Biochemist: The target is the bacterial bifunctional protein PyrR: MEQGKQVLMQGEEVQRTISRMAHEIVEKNGGTENLALIGIRSKGAHLVRRIAGKIEKLNGITPPVGIIDITPYRDDIERVGKLAEPPSMNLPVSVHEKTVVLVDDVIYRGRTIRAALELVSQLGKPRRVLVAILVDRGERELPIKADIVGKNVRVADSQRVNVLLQESDGVDQVTVTEFRQRK

The starting design is a 90-residue minibinder: ESNLEYMYEFMKDYLKKPEYLKEFKEFFKKFLKKKNLENEPEFQKILKGDFEKIIFDEEGFKKLDGEFQIYLLVAFSLFYEKQKEKEKNQ

Folding the sequences together gives this model.
């Protein structure tokens, strides 16, 4: 029996949270001028597109959107030179002099955000970089935080936060599950 | 407090210990070499100059181009992670 599953958000609450995050992004940028949104694959790609859509509805202008893939993660020092080929060639606009907003689903230790920050620095000279995260689970071991948070939760080390989105999973839902069986 | 301000303040506080600052400077040199950034003029200036001043002078730090601020803070984040791994392994 899978009794370790808890639902933290679903359906309409997820959509309202994404809408609020879009409002916060526009508010922090003072509009849509010089704004660039970058989603971190995989769930951040879906989130960033939804956020861009909400911003378009609010302000009549869709900000530029890029997607990056931070797949390798074992040890940042194992790479010589740049990370894997940067996705800059796939971005519709440069990051130069922009407020860049990195979008992802969950922040835990911060390694993904650290890698994304480095990639943005390789892409150009942003005016500033903000971090927007749907779920901040706390307990971070690195000195990294989000600037915009959808929901703050506190979960045990034995627990996992799962973000399910319609685009990839057929449902909008944020859950917490137990991952430990014996130990 | 923004993400970058948070990272910077954390770095300053952690590096107040002279042994950590010395170790981080050596780590940063290696980091830049692995990233093929060791010859960038601004990083050379940071490494040849008073490293303590660059770290602890907030106005001096803010005058760095944003990309160099981010590289310094990213390098520190990685250094910090490795220091914590050492503490676990004794």
């Amino acid at each position: 029996m899978e009794q370790g599953k808890q639902v933290l958000m679903q359906g309409e609450e997820v959509q309202r949270t994404i809408s609020r995050m879009a409002h916060e992004i526009v508010e922090k940028n003072g509009g849509t001028e010089n704004l660039a949104l970058i989603g971190i694959r995989s769930k951040g790609a879906h989130l960033v597109r939804r956020i861009a859509g909400k911003i378009e509805k609010l302000n009549g202008i869709t900000p530029p959107v890029g997607i990056i893939d931070i797949t390798p993660y074992r040890d940042d020092i194992e790479r010589v030179g740049k990370l894997a080929e940067p996705p800059s060639m796939n971005l519709p606009v440069s990051v130069h002099e922009k407020t860049v907003v990195l979008v992802d689903d969950v922040i835990y230790r911060g390694r993904t955000i650290r890698a994304a920050l480095e990639l943005v620095s390789q892409l150009g000279k942003p005016r500033r970089v903000l971090v927007a995260i749907l779920v901040d689970r706390g307990e971070r071991e690195l000195p990294i935080k989000a600037d915009i948070v959808g929901k703050n939760v506190r979960v045990a080390d034995s627990q996992r936060v799962n973000v399910l989105l319609q685009e990839s999973d057929g449902v909008d839902q944020v859950t917490v599950t137990e991952f430990r069986q014996r130990k | 407090e923004s993400n970058l301000e948070y990272m910077y303040e954390f770095m300053k506080d952690y590096l107040k210990k002279p042994e950590y600052l010395k170790e981080f400077k050596e780590f940063f040199k290696k980091f830049l070499k692995k990233k093929n950034l060791e010859n960038e003029p601004e990083f050379q200036k940071i490494l040849k100059g008073d490293f303590e001043k660059i770290i602890f002078d907030e106005e001096g730090f803010k005058k760095l181009d944003g990309e160099f601020q981010i590289y310094l803070l990213v390098a520190f984040s990685l250094f910090y992670e490795k220091q914590k791994e050492k503490e676990k392994n004794q």

What does the site look like?

Structural biologist: The target offers a hydrophobic patch, L117 and L142 through I144, bordered by charged R111, R114, E118, K125 and K145. The binder covers it mainly with helices 1 and 6. All structures and binding outcomes here are computed, with no experiments behind them.

Biochemist: If the K82→L candidate were built, would it beat the starting design?

Structural biologist: Probably not; they're predicted to be even. Binder K82 has no lasting contact, and leucine only grazes target I77, apparently too little to matter.

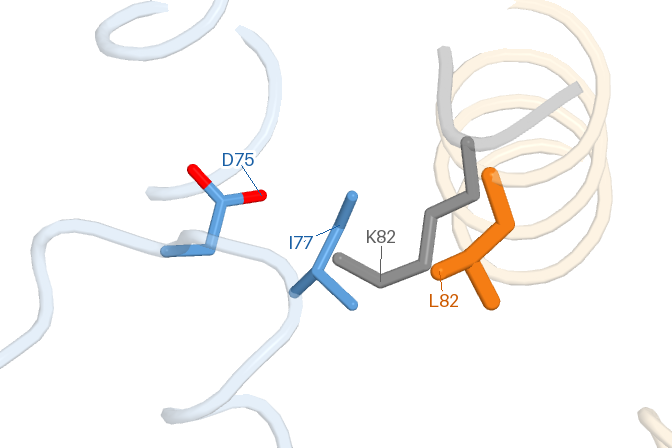
K82→L near target D75 and I77, with the old side chain gray, the new one orange and target residues blue. Throughout, dashed lines are the polar contacts of just the one model drawn; only those that persist from model to model count as bonds in the text.

Biochemist: How does E1→R with E81→F fare against the running best?

Structural biologist: Far worse, in the prediction. Position 1 keeps its backbone hydrogen bond to target K145. Phenylalanine rests against target I77 and L142 but gives up the salt bridges to R111 and R114, and binder S77 loses its hydrogen bonds to that same R114. That is the likelier cause, though neither mutation is isolated.

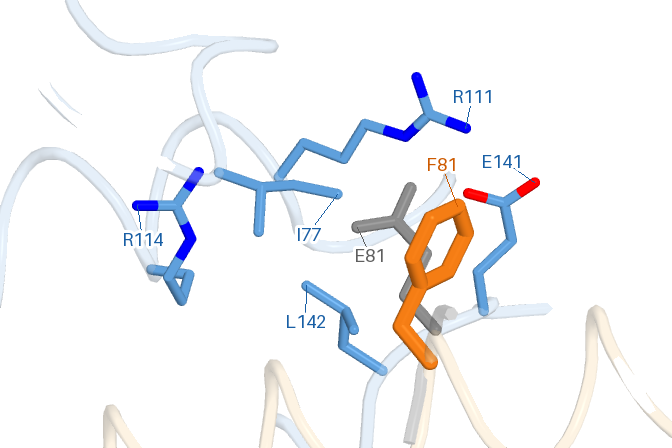
E81→F with target I77, R111, R114 and L142.

Biochemist: How does I70→E change binding?

Structural biologist: It sharply erodes predicted binding. Binder I70 sits against target L117 and S121; with glutamate, the complex has no reliable placement. Burying a charge beside leucine is probably costly.

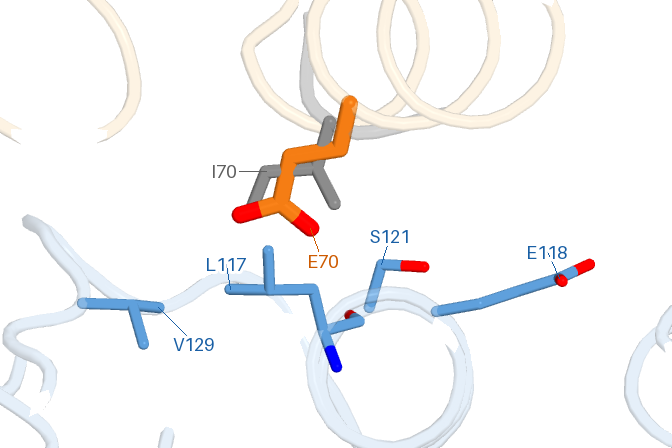
I70→E with target L117, E118, S121 and V129.

Biochemist: What's the verdict on K35→Y with K88→Q?

Structural biologist: Unfavorable: much weaker modelled binding. Tyrosine hydrogen-bonds to target E118 and the target V80 backbone, but the salt bridge to E118 goes. Position 88 loses a faint touch on target E141. The lost positive charge may matter, at either position.

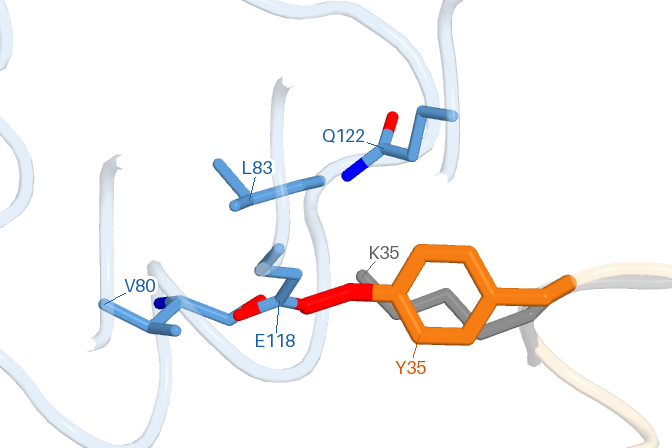
K35→Y near target V80 and E118, with the old binder overlaid on the new pose.

Biochemist: What happens if we go with Y80→R?

Structural biologist: Predicted binding weakens. Binder Y80 lies against target P143, whereas arginine merely brushes target E141. Aromatic rings suit proline's nonpolar face, so losing that contact plausibly explains it.

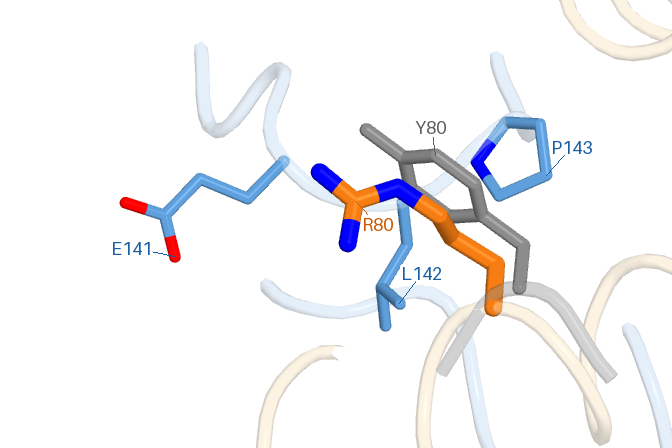
Y80→R with target E141, L142 and P143.

Biochemist: Would a candidate with I70→N and Y80→V beat the running best?

Structural biologist: It's expected to fall far short. Valine still meets target P143 and adds L142, but asparagine leaves target L117 and hardly reaches S121. I suspect the polar residue at 70, though the pairing prevents certainty.

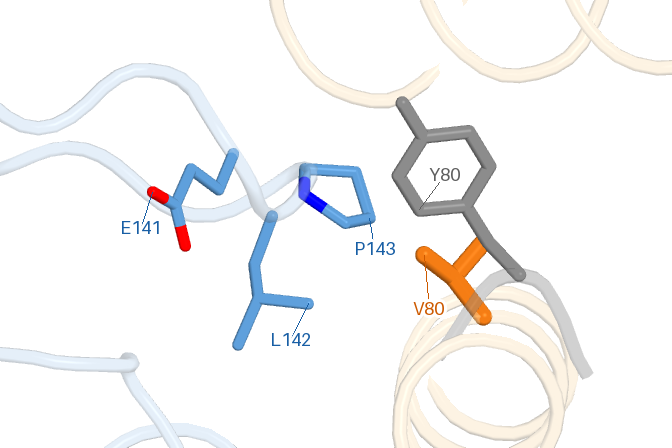
Y80→V with target E141, L142 and P143.

Biochemist: How does M7→I fare?

Structural biologist: Worse, as modelled. Binder M7 spans target L117 and I144. The shorter, branched isoleucine keeps only I144, suggesting that reach matters here.

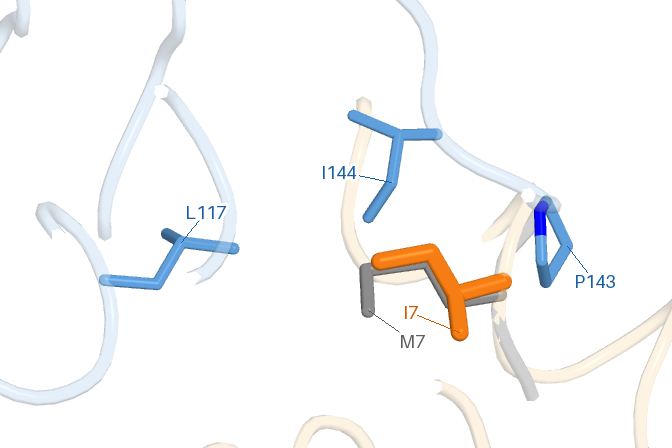
M7→I with target L117, P143 and I144.

Biochemist: How does L78→K change binding?

Structural biologist: It leaves predicted binding about as is. Lysine stays against target R114, loses I77 and forms a salt bridge with E118. Meanwhile binder K35 and Y71 lose their packing against that glutamate, so gains and losses may cancel.

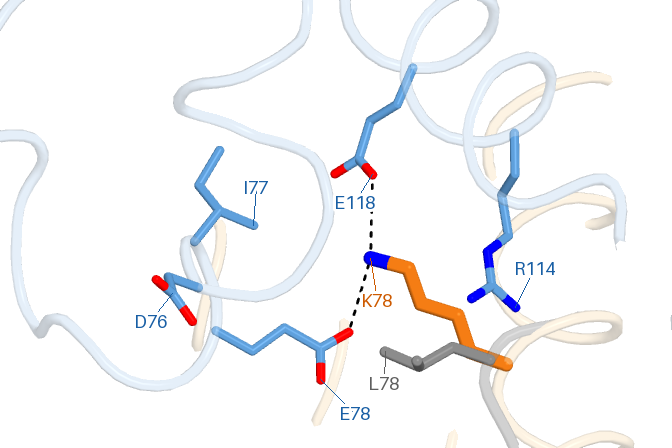
L78→K with target I77, R114 and E118.

Biochemist: And the verdict on L78→E?

Structural biologist: Indifferent: no real computed change. Glutamate also keeps target R114 and loses I77, while contacts shift around binder helix 1. The position seems to tolerate either charge.

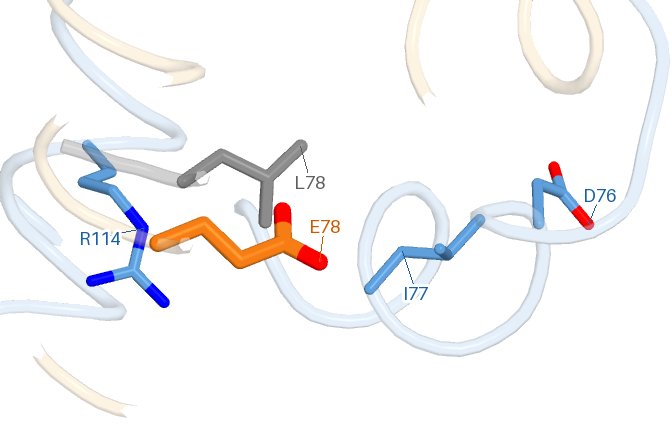
L78→E with target D76, I77 and R114.

Biochemist: What happens with S2→E and L78→Y?

Structural biologist: Predicted binding improves, and this becomes the running best. Binder S2 only skims target D147, whereas glutamate forms a salt bridge with target R128 and leans on L130. Tyrosine keeps leucine's contacts with target I77 and R114. Nearby, binder Y71 gains a hydrogen bond to target E118, while binder S77 loses one to target R114. Either mutation, or both, could be responsible.

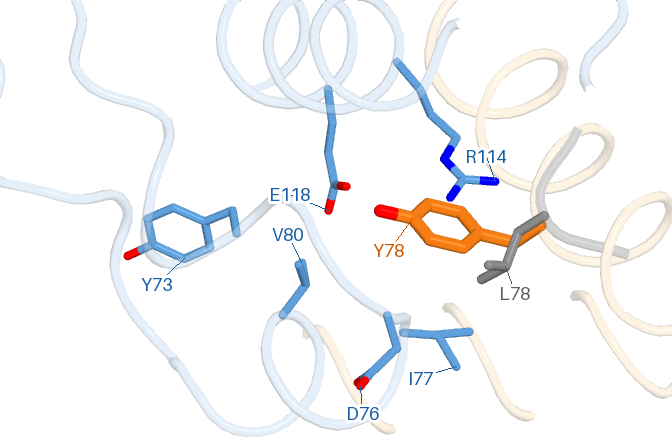
L78→Y with target D76, I77, R114 and E118.

Biochemist: Would adding D65→L and E81→Y beat that running best?

Structural biologist: No, it's predicted to be far worse, with no dependable bound arrangement. Binder D65 pairs with target K125, and binder E81 with target R111 and R114. Neither replacement can make salt bridges, which may be why.

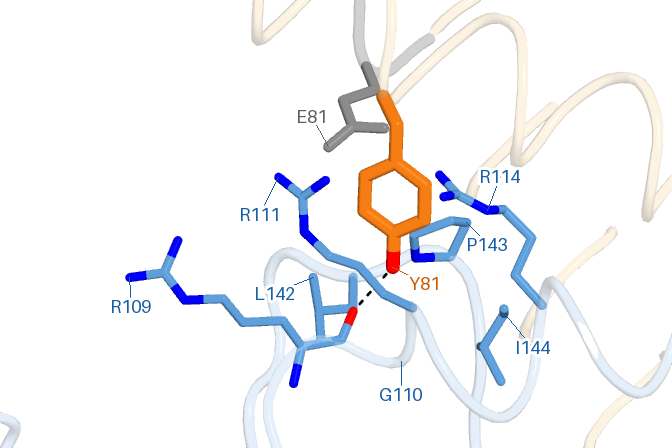
E81→Y with target R111, R114, L142 and P143.

Biochemist: How does F31→R compare?

Structural biologist: It's predicted to fare about equally. Arginine turns a glancing contact with target E118 into a salt bridge, but binder Y71 loses its hydrogen bond there, perhaps an even trade.

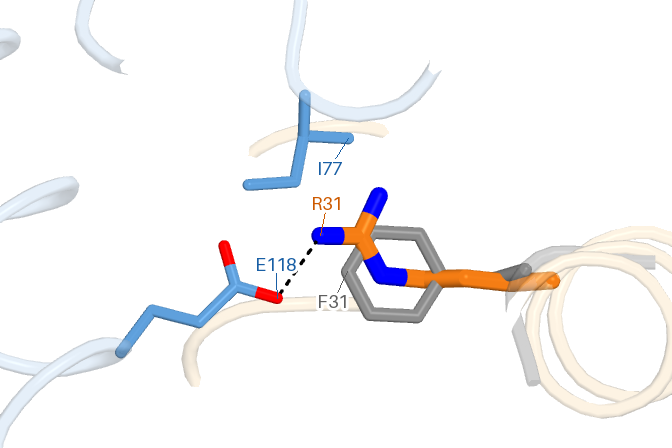
F31→R with target I77 and E118.

Biochemist: What do L4→E and F76→W do to binding?

Structural biologist: They badly erode it, as computed. Binder L4 lightly touches target L117 and V129; glutamate hydrogen-bonds to the V129 backbone. Tryptophan makes fuller contact with target P143 than phenylalanine does. These contacts don't explain the drop.

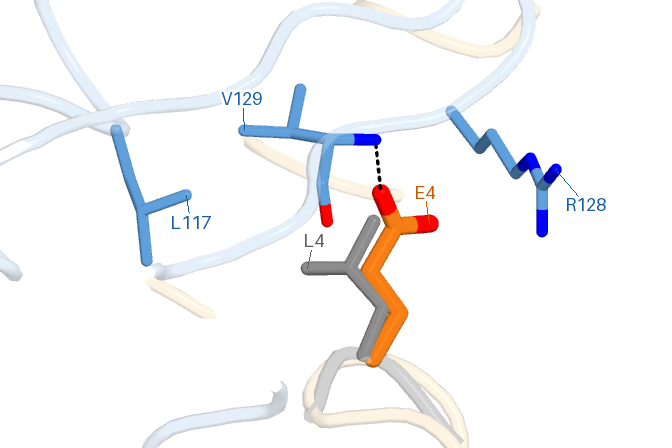
L4→E with target L117, R128 and V129.

Biochemist: What's the verdict on E1→M?

Structural biologist: Unfavorable: weaker predicted binding. The backbone hydrogen bond to target K145 disappears, as does binder N3's packing there, and methionine finds no stable partner. Contacts shift elsewhere too. L78→E loses that same bond without penalty, so it is probably not the whole explanation.

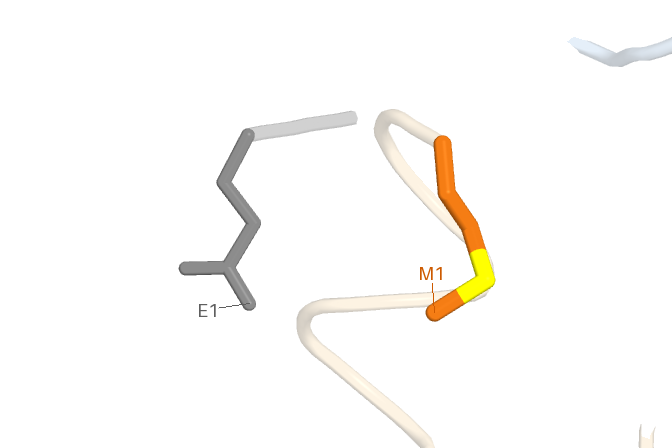
E1→M, with the old binder overlaid on the new pose and no target residue near enough to draw.

Biochemist: What happens if we go with G66→V?

Structural biologist: Modelled binding improves, so valine joins the running best. Glycine scarcely reaches target K125 and P126, while valine settles against P126 and R127, probably filling unused space. Binder E67 also gains a salt bridge to target K125 and a backbone hydrogen bond to target S121, and binder I70 reaches target V129.

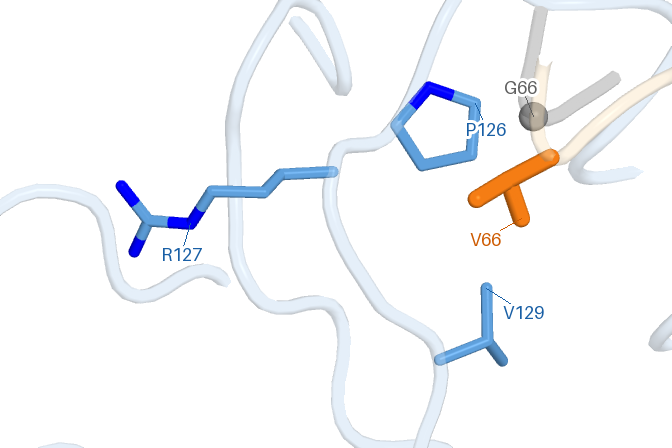
G66→V with target P126, R127 and V129.

Biochemist: Would I70→A with E81→M beat the running best?

Structural biologist: Probably not; it's predicted to fall short. Alanine loses target L117 and V129. Methionine lies against target E141 and L142 but cannot pair with R111 and R114, and binder S77 again loses its hydrogen bonds. Both mutations may contribute.

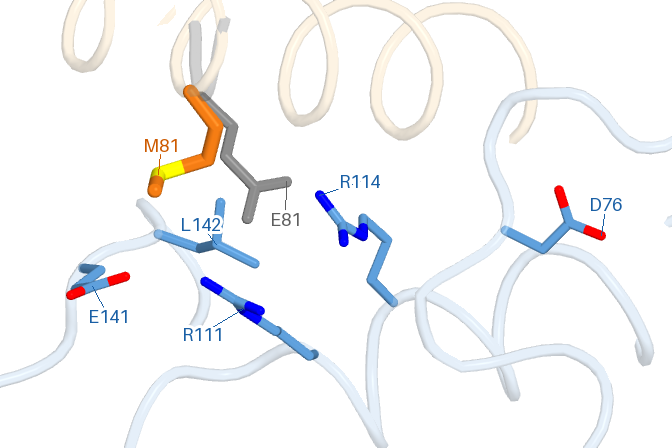
E81→M with target R111, R114, E141 and L142.

Biochemist: How does M7→I with K34→L fare?

Structural biologist: About equally in the prediction, so neither is kept. Isoleucine again loses target L117. Position 34 goes from grazing target V80 to resting on target I77 and E78, and binder N3 rearranges its hydrogen bonds. Since M7→I alone is worse, leucine may compensate, but the running best has also changed between those candidates.

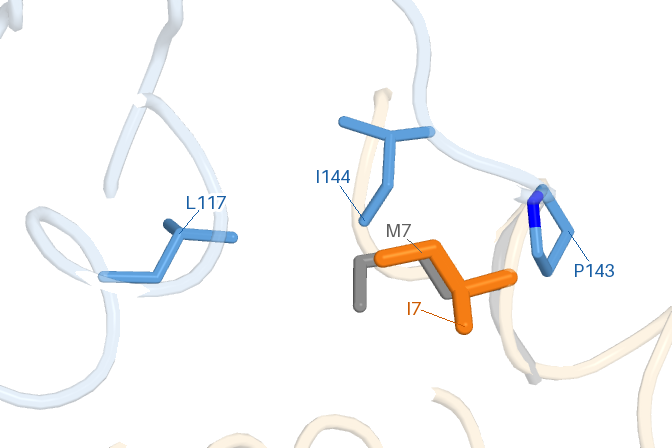
M7→I with target L117, P143 and I144.

Biochemist: Which design comes out best overall?

Structural biologist: The one carrying S2→E, G66→V and L78→Y, with a confidently modelled interface and far better predicted binding than the start: EENLEYMYEFMKDYLKKPEYLKEFKEFFKKFLKKKNLENEPEFQKILKGDFEKIIFDEEGFKKLDVEFQIYLLVAFSYFYEKQKEKEKNQ

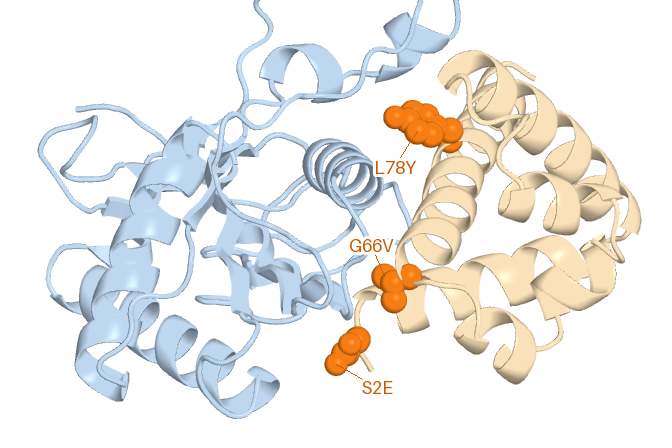
The final complex, with the target pale blue, the binder pale orange and side chains that differ from the start as orange spheres.

Biochemist: So what does this target want from a binder?

Structural biologist: The predictions favor a nonpolar center: binder I70 and the long M7 against target L117, and aromatic binder Y6, F10 and Y80 around target P143. Around that they favor complementary charges, with binder E81 facing target R111 and R114, supported by binder S77's hydrogen bonds, and binder K35 facing target E118. At the edges they favor valine at binder 66 against the target's P126 loop, and glutamate at 2 together with tyrosine at 78, although 78 also tolerates either charge.

They disfavor charge at binder 70, arginine at 80 and methionine at 1. On the less certain evidence of paired mutations, they also disfavor a small or polar residue at 70 and any loss of the acid at 81. Extra salt bridges to target E118 bring no predicted gain, perhaps because they displace contacts already there.